# Antibody substitutions against a resolvase HTH domain-containing protein

The target is a resolvase HTH domain-containing protein from unclassified Candidatus Saccharibacteria, possibly one domain of it: MTIKKAIGRPPKVDMKTIYKLADALQHSSTVSDACRHANISRDTYYRYLNSEPVFKERMETAKANQYRLVSFMTLF

The starting antibody Fv, numbered sequentially along its heavy (H:) and light (L:) chains, with unprefixed residues below belonging to the target: VH: QVQLVQSGAEVKKPGSSVKVSCKASGGSSSLYLVSWVRQAPGQGLEWMGGIIPSLGKTNYAQKFQGRVTITADESTSTAYMELSSLRSEDTAVYYCARLELRPGGELKGYWGRGTLVTVSS VL: DIQMTQSPSTLSASVGDRVTITCRASEGISDNLAWYQQKPGKAPKLLIYKASTLQSGVPSRFSGSRSGTEFTLTISSLQPDDFATYYCQQYYGSSATFGGGTKVEIK

The predicted pose of the binder on its target:
């Protein structure tokens, strides 16, 4: 009797992946495009968003960065 | 480690135009804005305008509206400021300044060394 | 445009002195006020933004404060490296305005 276990890909949400997601999102990429850039699925993105508070904070910071940059539009 | 390299000094006649470039070297791809500030000899700082290239958003000081055009070419990491209908009072050092916003929220500011533009009849 | 009235235009001081420079905005600008240092022949350097936030690498002897539309840059104990011209800048509206500058000279 052989038990076959389906082994999914290793989780790809390490610090490198977080950086790629944040970089894309701060440049106004959609979640879909950010995930493509970071080589993860949207399902993985939302799973981490909903379960990992630090991940959520980093994604929200990145999404706000364009609006934050506008507040400095005339600085310098 | 971003360095801003500005185009060289220029001598221009009244009524002509000048286009100053500002290239970011060091491989930056951060979310950023570029501002242009000038300083006439012995005078204070004067904000001219700025651009957020990723948004295509530009703002100009009212004094320069209609004479200044600020653009960027993201493929070369270069911003440009063009000032038309030059007068002798446009003689100044023209600075570019770049404000980068890192993905983690940190702000980084950089200045070019300035470009002297001399307008003489 | 929002006017920025900076005072004094020139200030003579000795090393160790407490130096205070003031900018007043002609209308409300929230905390959208920056301070710059400029030495002869050099580009300006951002010291403070958002009225009181020190830029990374700026010595803690520099501080900024706000009361209404009046903004203050303070150097708690002037150092030789601090002899320079200082500018405030509002960045509240769709355009920016610099103050006229304060030259801090050795007494």
């Amino acid at each position: 009797m052989t038990i076959k276990k389906a082994i999914g890909r290793p989780p790809k949400v390490d610090m490198k992946t977080i950086y790629k997601l944040a970089d894309a999102l701060q440049h106004s990429s959609t979640v879909s495009d950010a995930c493509r850039h970071a080589n993860i699925s949207r399902d993985t993105y939302y799973r981490y968003l909903n379960s990992e508070p630090v991940f959520k904070e980093r994604m929200e910071t990145a999404k706000a960065n364009q609006y934050r940059l506008v507040s400095f539009m005339t600085l310098f | 480690q971003v360095q801003l390299v500005q185009s060289g000094a220029e001598v221009k006649k009244p009524g002509s135009s000048v286009k100053v470039s500002c290239k970011a070297s060091g491989g930056s791809s951060s979310l950023y804005l570029v501002s242009w500030v000038r300083q006439a000899p012995g005078q204070g700082l004067e904000w001219m305008g700025g651009i957020i290239p990723s948004l295509g958003k530009t703002n100009y000081a009212q004094k320069f509206q209609g004479r200044v055009t600020i653009t960027a070419d993201e493929s070369t990491s270069t911003a440009y400021m063009e000032l038309s209908s030059l007068r002798s009072e446009d003689t100044a050092v023209y600075y570019c300044a770049r404000l980068e916003l890192r993905p983690g929220g940190e702000l980084k500011g950089y200045w070019g060394r300035g470009t002297l533009v001399t307008v003489s009849s | 445009d929002i006017q920025m009235t900076q005072s004094p235009s020139t200030l003579s001081a000795s090393v160790g002195d407490r130096v205070t420079i003031t900018c007043r905005a002609s209308e409300g600008i929230s905390d959208n006020l920056a301070w710059y240092q400029q030495k002869p022949g050099k580009a300006p350097k951002l010291l403070i933004y958002k009225a009181s936030t020190l830029q990374s690498g700026v010595p803690s002897r520099f501080s900024g404060s706000r009361s209404g539309t009046e903004f203050t840059l303070t150097i708690s104990s002037l150092q030789p490296d601090d002899f320079a011209t200082y500018y405030c800048q509002q960045y509240y509206g769709s355009s920016a305005t610099f103050g006229g500058g304060t030259k801090v000279e050795i007494k």

All structures here are predicted, and the binding outcomes are computed from them rather than measured.

## CDR-H3 and the light chain at the target's tail

Q: H:Leu99 in CDR-H3 packs against the target's Phe72 and Phe76, while L:Ala34 in CDR-L1 grazes Leu75. L:Tyr91 in CDR-L3 contacts Phe72, Thr74 and Leu75, with a backbone hydrogen bond to Thr74. Do H:Leu99Ile, L:Ala34Met and L:Tyr91Trp raise, lower or preserve binding?

A: They lower predicted binding sharply, and the starting design stays. No reliable complex emerges. Two larger side chains and a shifted branch point may crowd the target's tail, though their effects cannot be separated.

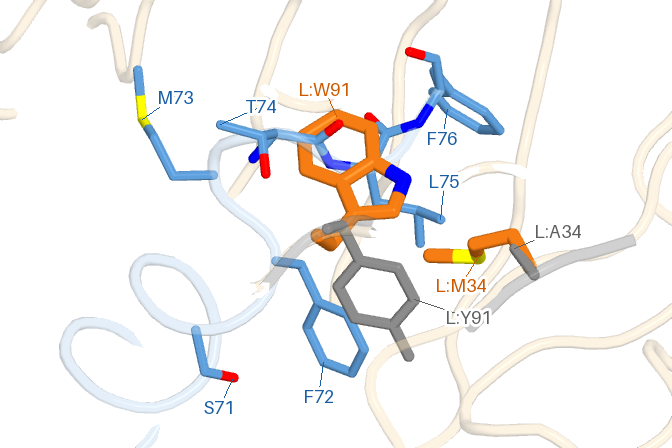
L:Tyr91Trp and L:Ala34Met laid onto the earlier pose near Ser71 to Phe76, with old side chains gray, new ones orange and target residues blue. The close-ups each come from a single predicted structure, whose polar contacts are dashed; the text goes by what most predictions agree on, which may be fewer bonds.

Q: In CDR-H3, H:Leu107 rests on Phe72 and H:Gly109 hardly reaches Phe76. Briefly: H:Leu107Trp with H:Gly109Ala, and binding?

A: The pair improves predicted binding and is carried forward. The tryptophan spans Asn65, Arg68, Leu69 and Phe72, and the alanine's methyl group meets Phe76. H:Ser30 also gains hydrogen bonds to His27. Burying more nonpolar surface may help, but neither substitution is tested alone.

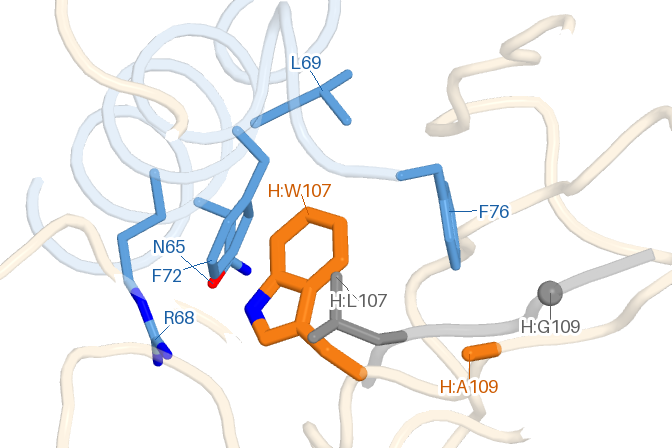
H:Leu107Trp and H:Gly109Ala with Asn65, Arg68, Leu69, Phe72 and Phe76.

Q: In CDR-L3, L:Gly93 and L:Ser94 skim Thr74, and L:Ala96 sits against it. Which direction does binding move with L:Gly93Asn, L:Ser94Leu and L:Ala96Tyr?

A: Steeply downward in the prediction, so the round 2 design stays. The complex cannot be modelled with confidence. All three side chains grow, and a tyrosine may well not fit where only a methyl group meets Thr74.

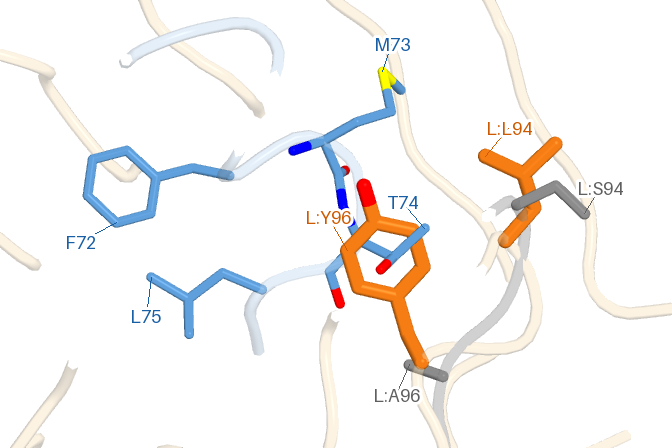
L:Ala96Tyr and L:Ser94Leu laid onto the earlier pose near Phe72 to Leu75.

## CDR-H1, CDR-H2 and the base of CDR-H3

Q: H:Ser30 in CDR-H1 hydrogen-bonds to His27, and H:Ile52 in CDR-H2 lies on Leu69, Val70 and Met73. How would you characterise the binding outcome of H:Ser30Gly with H:Ile52Leu?

A: Predicted binding is impaired, and both are dropped. The leucine keeps all three hydrophobic partners, but the glycine only brushes His27. The lost hydrogen bonds are a plausible cause, although leucine's different shape could also matter.

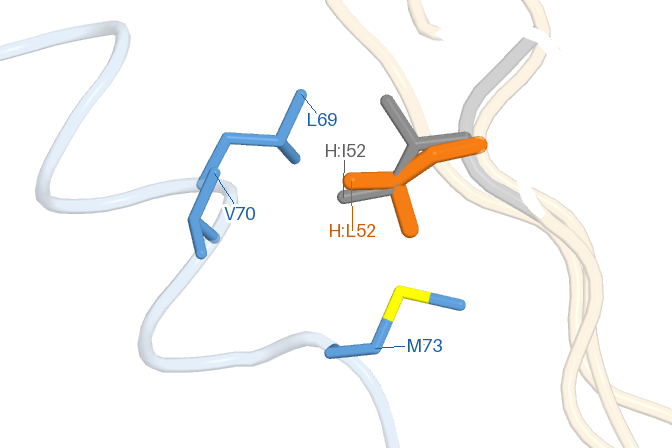
H:Ile52Leu with Leu69, Val70 and Met73.

Q: H:Leu33 in CDR-H1 contacts Leu69, Phe72 and Phe76, and H:Arg98 in CDR-H3 just reaches Phe76. Should I be worried or hopeful about H:Leu33Trp with H:Arg98Leu?

A: Worried: binding is predicted to worsen greatly, and the best design so far stands. There is no dependable pose to inspect. Tryptophan may be too bulky for this cluster, and losing the arginine may unsettle the base of CDR-H3.

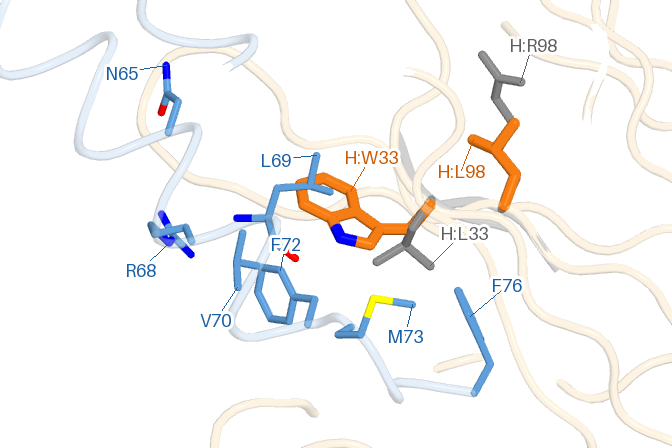
H:Leu33Trp and H:Arg98Leu laid onto the earlier pose near Asn65, Arg68, Leu69, Val70, Phe72, Met73 and Phe76.

Q: H:Leu33 still meets Leu69, Phe72 and Phe76, and the framework residue L:Tyr49 touches Phe72. Do H:Leu33Tyr and L:Tyr49Phe raise, lower or preserve binding?

A: They lower predicted binding by a wide margin and are discarded. Again the pose is uncertain. L:Tyr49Phe removes only a hydroxyl, so rounds 5 and 6 together suggest, without proving, that an aromatic ring crowds heavy-chain position 33.

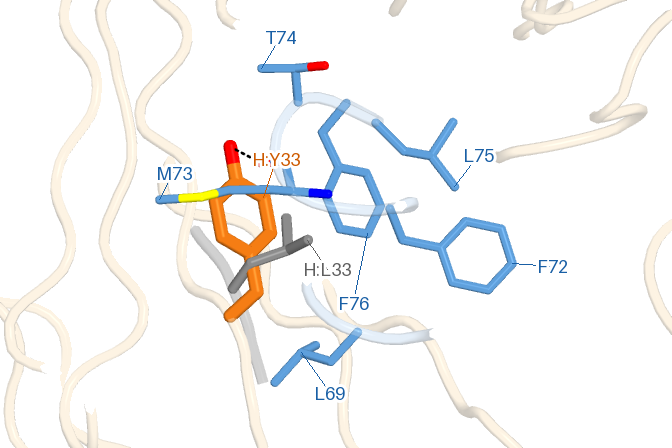
H:Leu33Tyr with Leu69 and Phe72 to Phe76.

Q: At the base of CDR-H3, H:Ala97 packs against Phe76, which H:Arg98 only grazes. Briefly: H:Ala97Asn with H:Arg98Glu, and binding?

A: The pair severely impairs predicted binding and is not kept. No trustworthy complex results. A larger, polar amide probably suits the space beside Phe76 poorly, and reversing the neighbouring charge may disturb the loop.

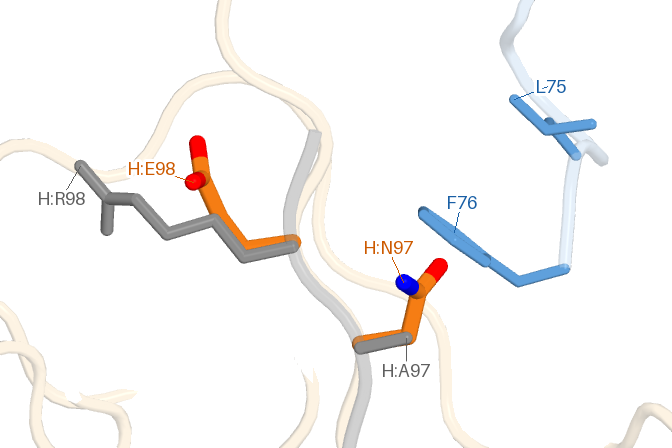
H:Ala97Asn and H:Arg98Glu laid onto the earlier pose near Leu75 and Phe76.

## The CDR-H3 tip and CDR-L3

Q: H:Gly104 at the tip of CDR-H3 has no stable target contact, H:Trp107 covers Asn65, Arg68, Leu69 and Phe72, and L:Ser94 skims Thr74. Which direction does binding move with H:Gly104Leu, H:Trp107Leu and L:Ser94Asn?

A: Strongly upward in the prediction, making this the best design so far. H:Leu104 reaches Tyr19 and Arg58, the restored H:Leu107 touches Arg68 and Phe72, and L:Asn94 remains marginal. Leucine can pack against a tyrosine ring and an arginine's carbon chain, so the new patch is a likely contributor, though it is not isolated. The tryptophan from round 2 appears dispensable.

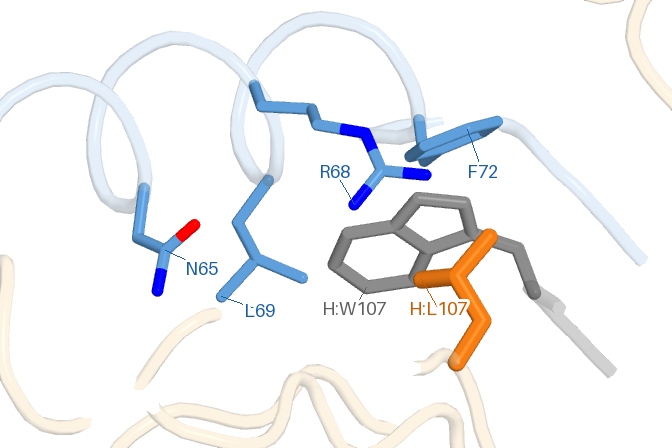
H:Trp107Leu with Asn65, Arg68, Leu69 and Phe72.

Q: H:Leu107 now lies on Arg68 and Phe72, and L:Ala96 on Thr74. How would you characterise the binding outcome of H:Leu107Val with L:Ala96Ser?

A: Predicted binding is essentially unchanged, and the round 8 design stays. The shorter valine scarcely reaches its partners, while the serine keeps its packing and adds a hydrogen bond to the Thr74 backbone. A small loss and a small gain may cancel, or both positions may tolerate these changes.

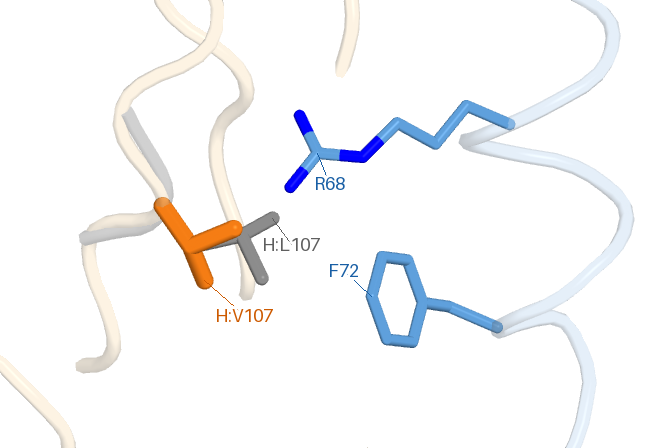
H:Leu107Val with Arg68 and Phe72.

Q: H:Lys57 in CDR-H2 touches Val70, and L:Ala96 touches Thr74. L:Gln89 in CDR-L3 hydrogen-bonds to the backbone of Thr74 and Phe76 and packs against Leu75 and Phe76. Should I be worried or hopeful about H:Lys57Ile, L:Gln89Phe and L:Ala96Ser?

A: Worried, as predicted binding falls a long way and none is kept. The isoleucine only brushes Val70 and Met73, and the serine hydrogen-bonds to Thr74. The phenylalanine contacts Thr74, Leu75 and Phe76 but cannot replace glutamine's hydrogen bonds. H:Ser35, L:Tyr36 and L:Ser95 lose their bonds to the tail too. Since the serine was tolerated in round 9, the likeliest cause is L:Gln89Phe leaving the tail's backbone without polar partners.

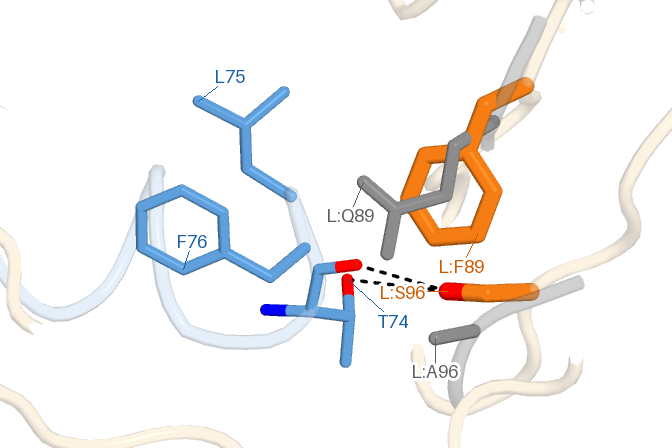
L:Gln89Phe and L:Ala96Ser with Thr74, Leu75 and Phe76.

## CDR-H2 against Leu69, Val70 and Met73

Q: H:Ser30 hydrogen-bonds to His27, and H:Ile52 covers Leu69, Val70 and Met73. Do H:Ser30Leu and H:Ile52Pro raise, lower or preserve binding?

A: They lower predicted binding considerably, leaving the round 8 design in place. The leucine meets Tyr19 instead of His27, and the proline holds no lasting contact. H:Leu31 also loses Leu69 and H:Leu55 loses Gln66. The pose seems to shift once the hydrogen bond and the hydrophobic contact are both gone.

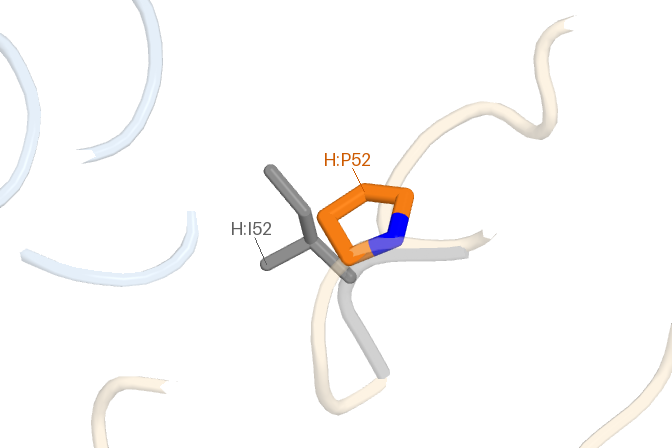
H:Ile52Pro, with the old binder laid onto the new pose and no target residue close enough to draw.

Q: H:Ile52 has those same three partners, and H:Leu104 lies against Tyr19 and Arg58. Briefly: H:Ile52Val with H:Leu104Gly, and binding?

A: The pair greatly impairs predicted binding and is set aside. Valine, one carbon shorter, keeps only Met73, and glycine merely grazes Thr61. The hydrogen bond from H:Ser30 to His27 also disappears. This fits a need for nonpolar reach at both positions, although their shares are unknown.

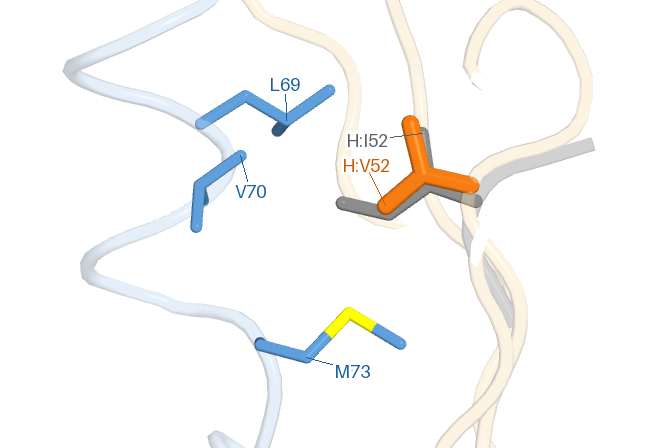
H:Ile52Val with Leu69, Val70 and Met73.

Q: H:Ile52 sits on Leu69, Val70 and Met73, and L:Tyr91 on Phe72, Thr74 and Leu75. Which direction does binding move with H:Ile52Gln and L:Tyr91Gln?

A: Far downward in the prediction, so neither is adopted. No convincing pose is found. Both substitutions put a polar amide against largely hydrophobic target surface, which probably costs packing and leaves the amides short of partners.

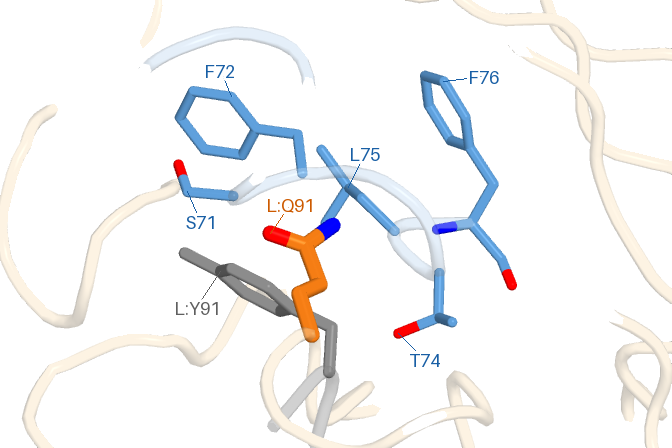
L:Tyr91Gln laid onto the earlier pose near Ser71, Phe72, Thr74, Leu75 and Phe76.

## The helix face around Asn65

Q: H:Leu101 in CDR-H3 packs against Asn65, Arg68 and Leu69. How would you characterise the binding outcome of H:Leu101Met?

A: Predicted binding improves, giving a new best design so far. Methionine keeps the same three partners, while H:Leu33 trades Leu69, Phe72 and Phe76 for Met73. The gain belongs to this one substitution, but the contacts do not explain it. A flexible, unbranched side chain may simply fit the helix better.

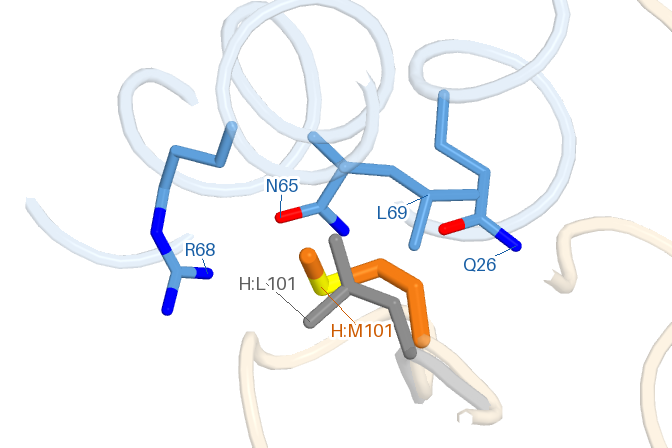
H:Leu101Met with Gln26, Asn65, Arg68 and Leu69.

Q: H:Leu31 in CDR-H1 contacts Gln26, Asn65, Gln66 and Leu69, while L:Tyr92 in CDR-L3 hardly touches Thr74. Should I be worried or hopeful about H:Leu31Ser with L:Tyr92Lys?

A: Worried: binding is predicted to weaken markedly, and both are dropped. The serine only skims Gln26, His27, Gln66 and Leu69, the lysine remains peripheral, and H:Leu33 returns to its earlier partners. Losing the leucine that bridges two target helices is the more probable cause, though the added charge may contribute.

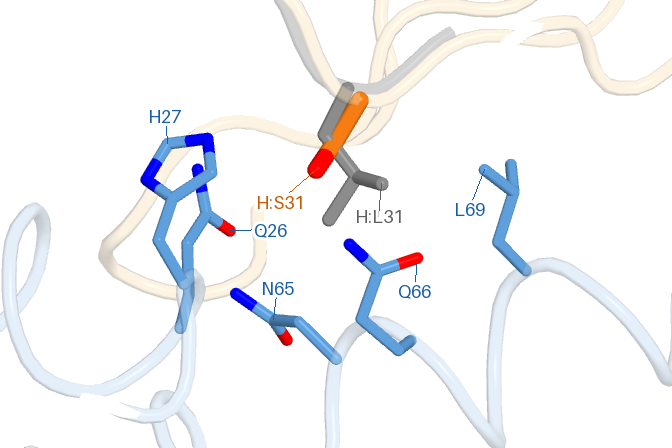
H:Leu31Ser with Gln26, His27, Asn65, Gln66 and Leu69.

## The whole interface

Q: Which design is best overall?

A: The round 14 design, which carries H:Leu101Met, H:Gly104Leu, H:Gly109Ala and L:Ser94Asn. It has a confidently modelled interface and is predicted to bind far better than the start.

Its sequence is: VH: QVQLVQSGAEVKKPGSSVKVSCKASGGSSSLYLVSWVRQAPGQGLEWMGGIIPSLGKTNYAQKFQGRVTITADESTSTAYMELSSLRSEDTAVYYCARLEMRPLGELKAYWGRGTLVTVSS VL: DIQMTQSPSTLSASVGDRVTITCRASEGISDNLAWYQQKPGKAPKLLIYKASTLQSGVPSRFSGSRSGTEFTLTISSLQPDDFATYYCQQYYGNSATFGGGTKVEIK

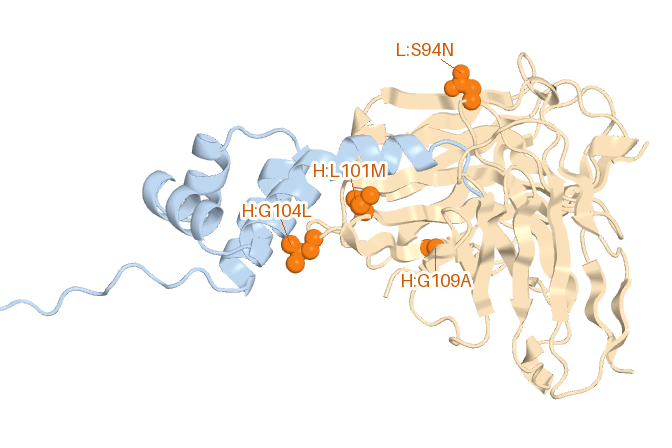
The whole final complex, with the target pale blue, the binder pale orange and side chains that differ from the start as orange spheres.

Q: What does this target want from a binder?

A: The predictions favor a close-fitting pocket between the two chains for the target's tail, Phe72 to Phe76. Small residues at H:Ala97 and H:Ala109 line it around Phe76, together with H:Leu99, H:Trp111 and L:Phe98. L:Tyr91 lays a ring along Phe72, Thr74 and Leu75, and light-chain position 96 suits alanine or serine. L:Gln89, L:Tyr36 and H:Ser35 supply polar partners for the tail's backbone.

Along the helices, they favor medium-sized hydrophobic side chains: H:Leu31 between Gln26 and Leu69, H:Ile52 on Leu69, Val70 and Met73, H:Met101 on Asn65, Arg68 and Leu69, and H:Leu104 toward Arg58. H:Ser30 offers His27 a hydrogen bond, and the CDR-H3 backbone bonds to Asn65 and Arg68. Heavy-chain position 107 appears more forgiving.

Most substitutions come in groups, so the cautions are inferences. The predictions argue against adding bulk around the tail, placing aromatic rings at heavy-chain position 33, removing the tail's hydrogen-bond partners, disturbing the base of CDR-H3, and putting shorter or polar side chains in place of H:Leu31 or H:Ile52.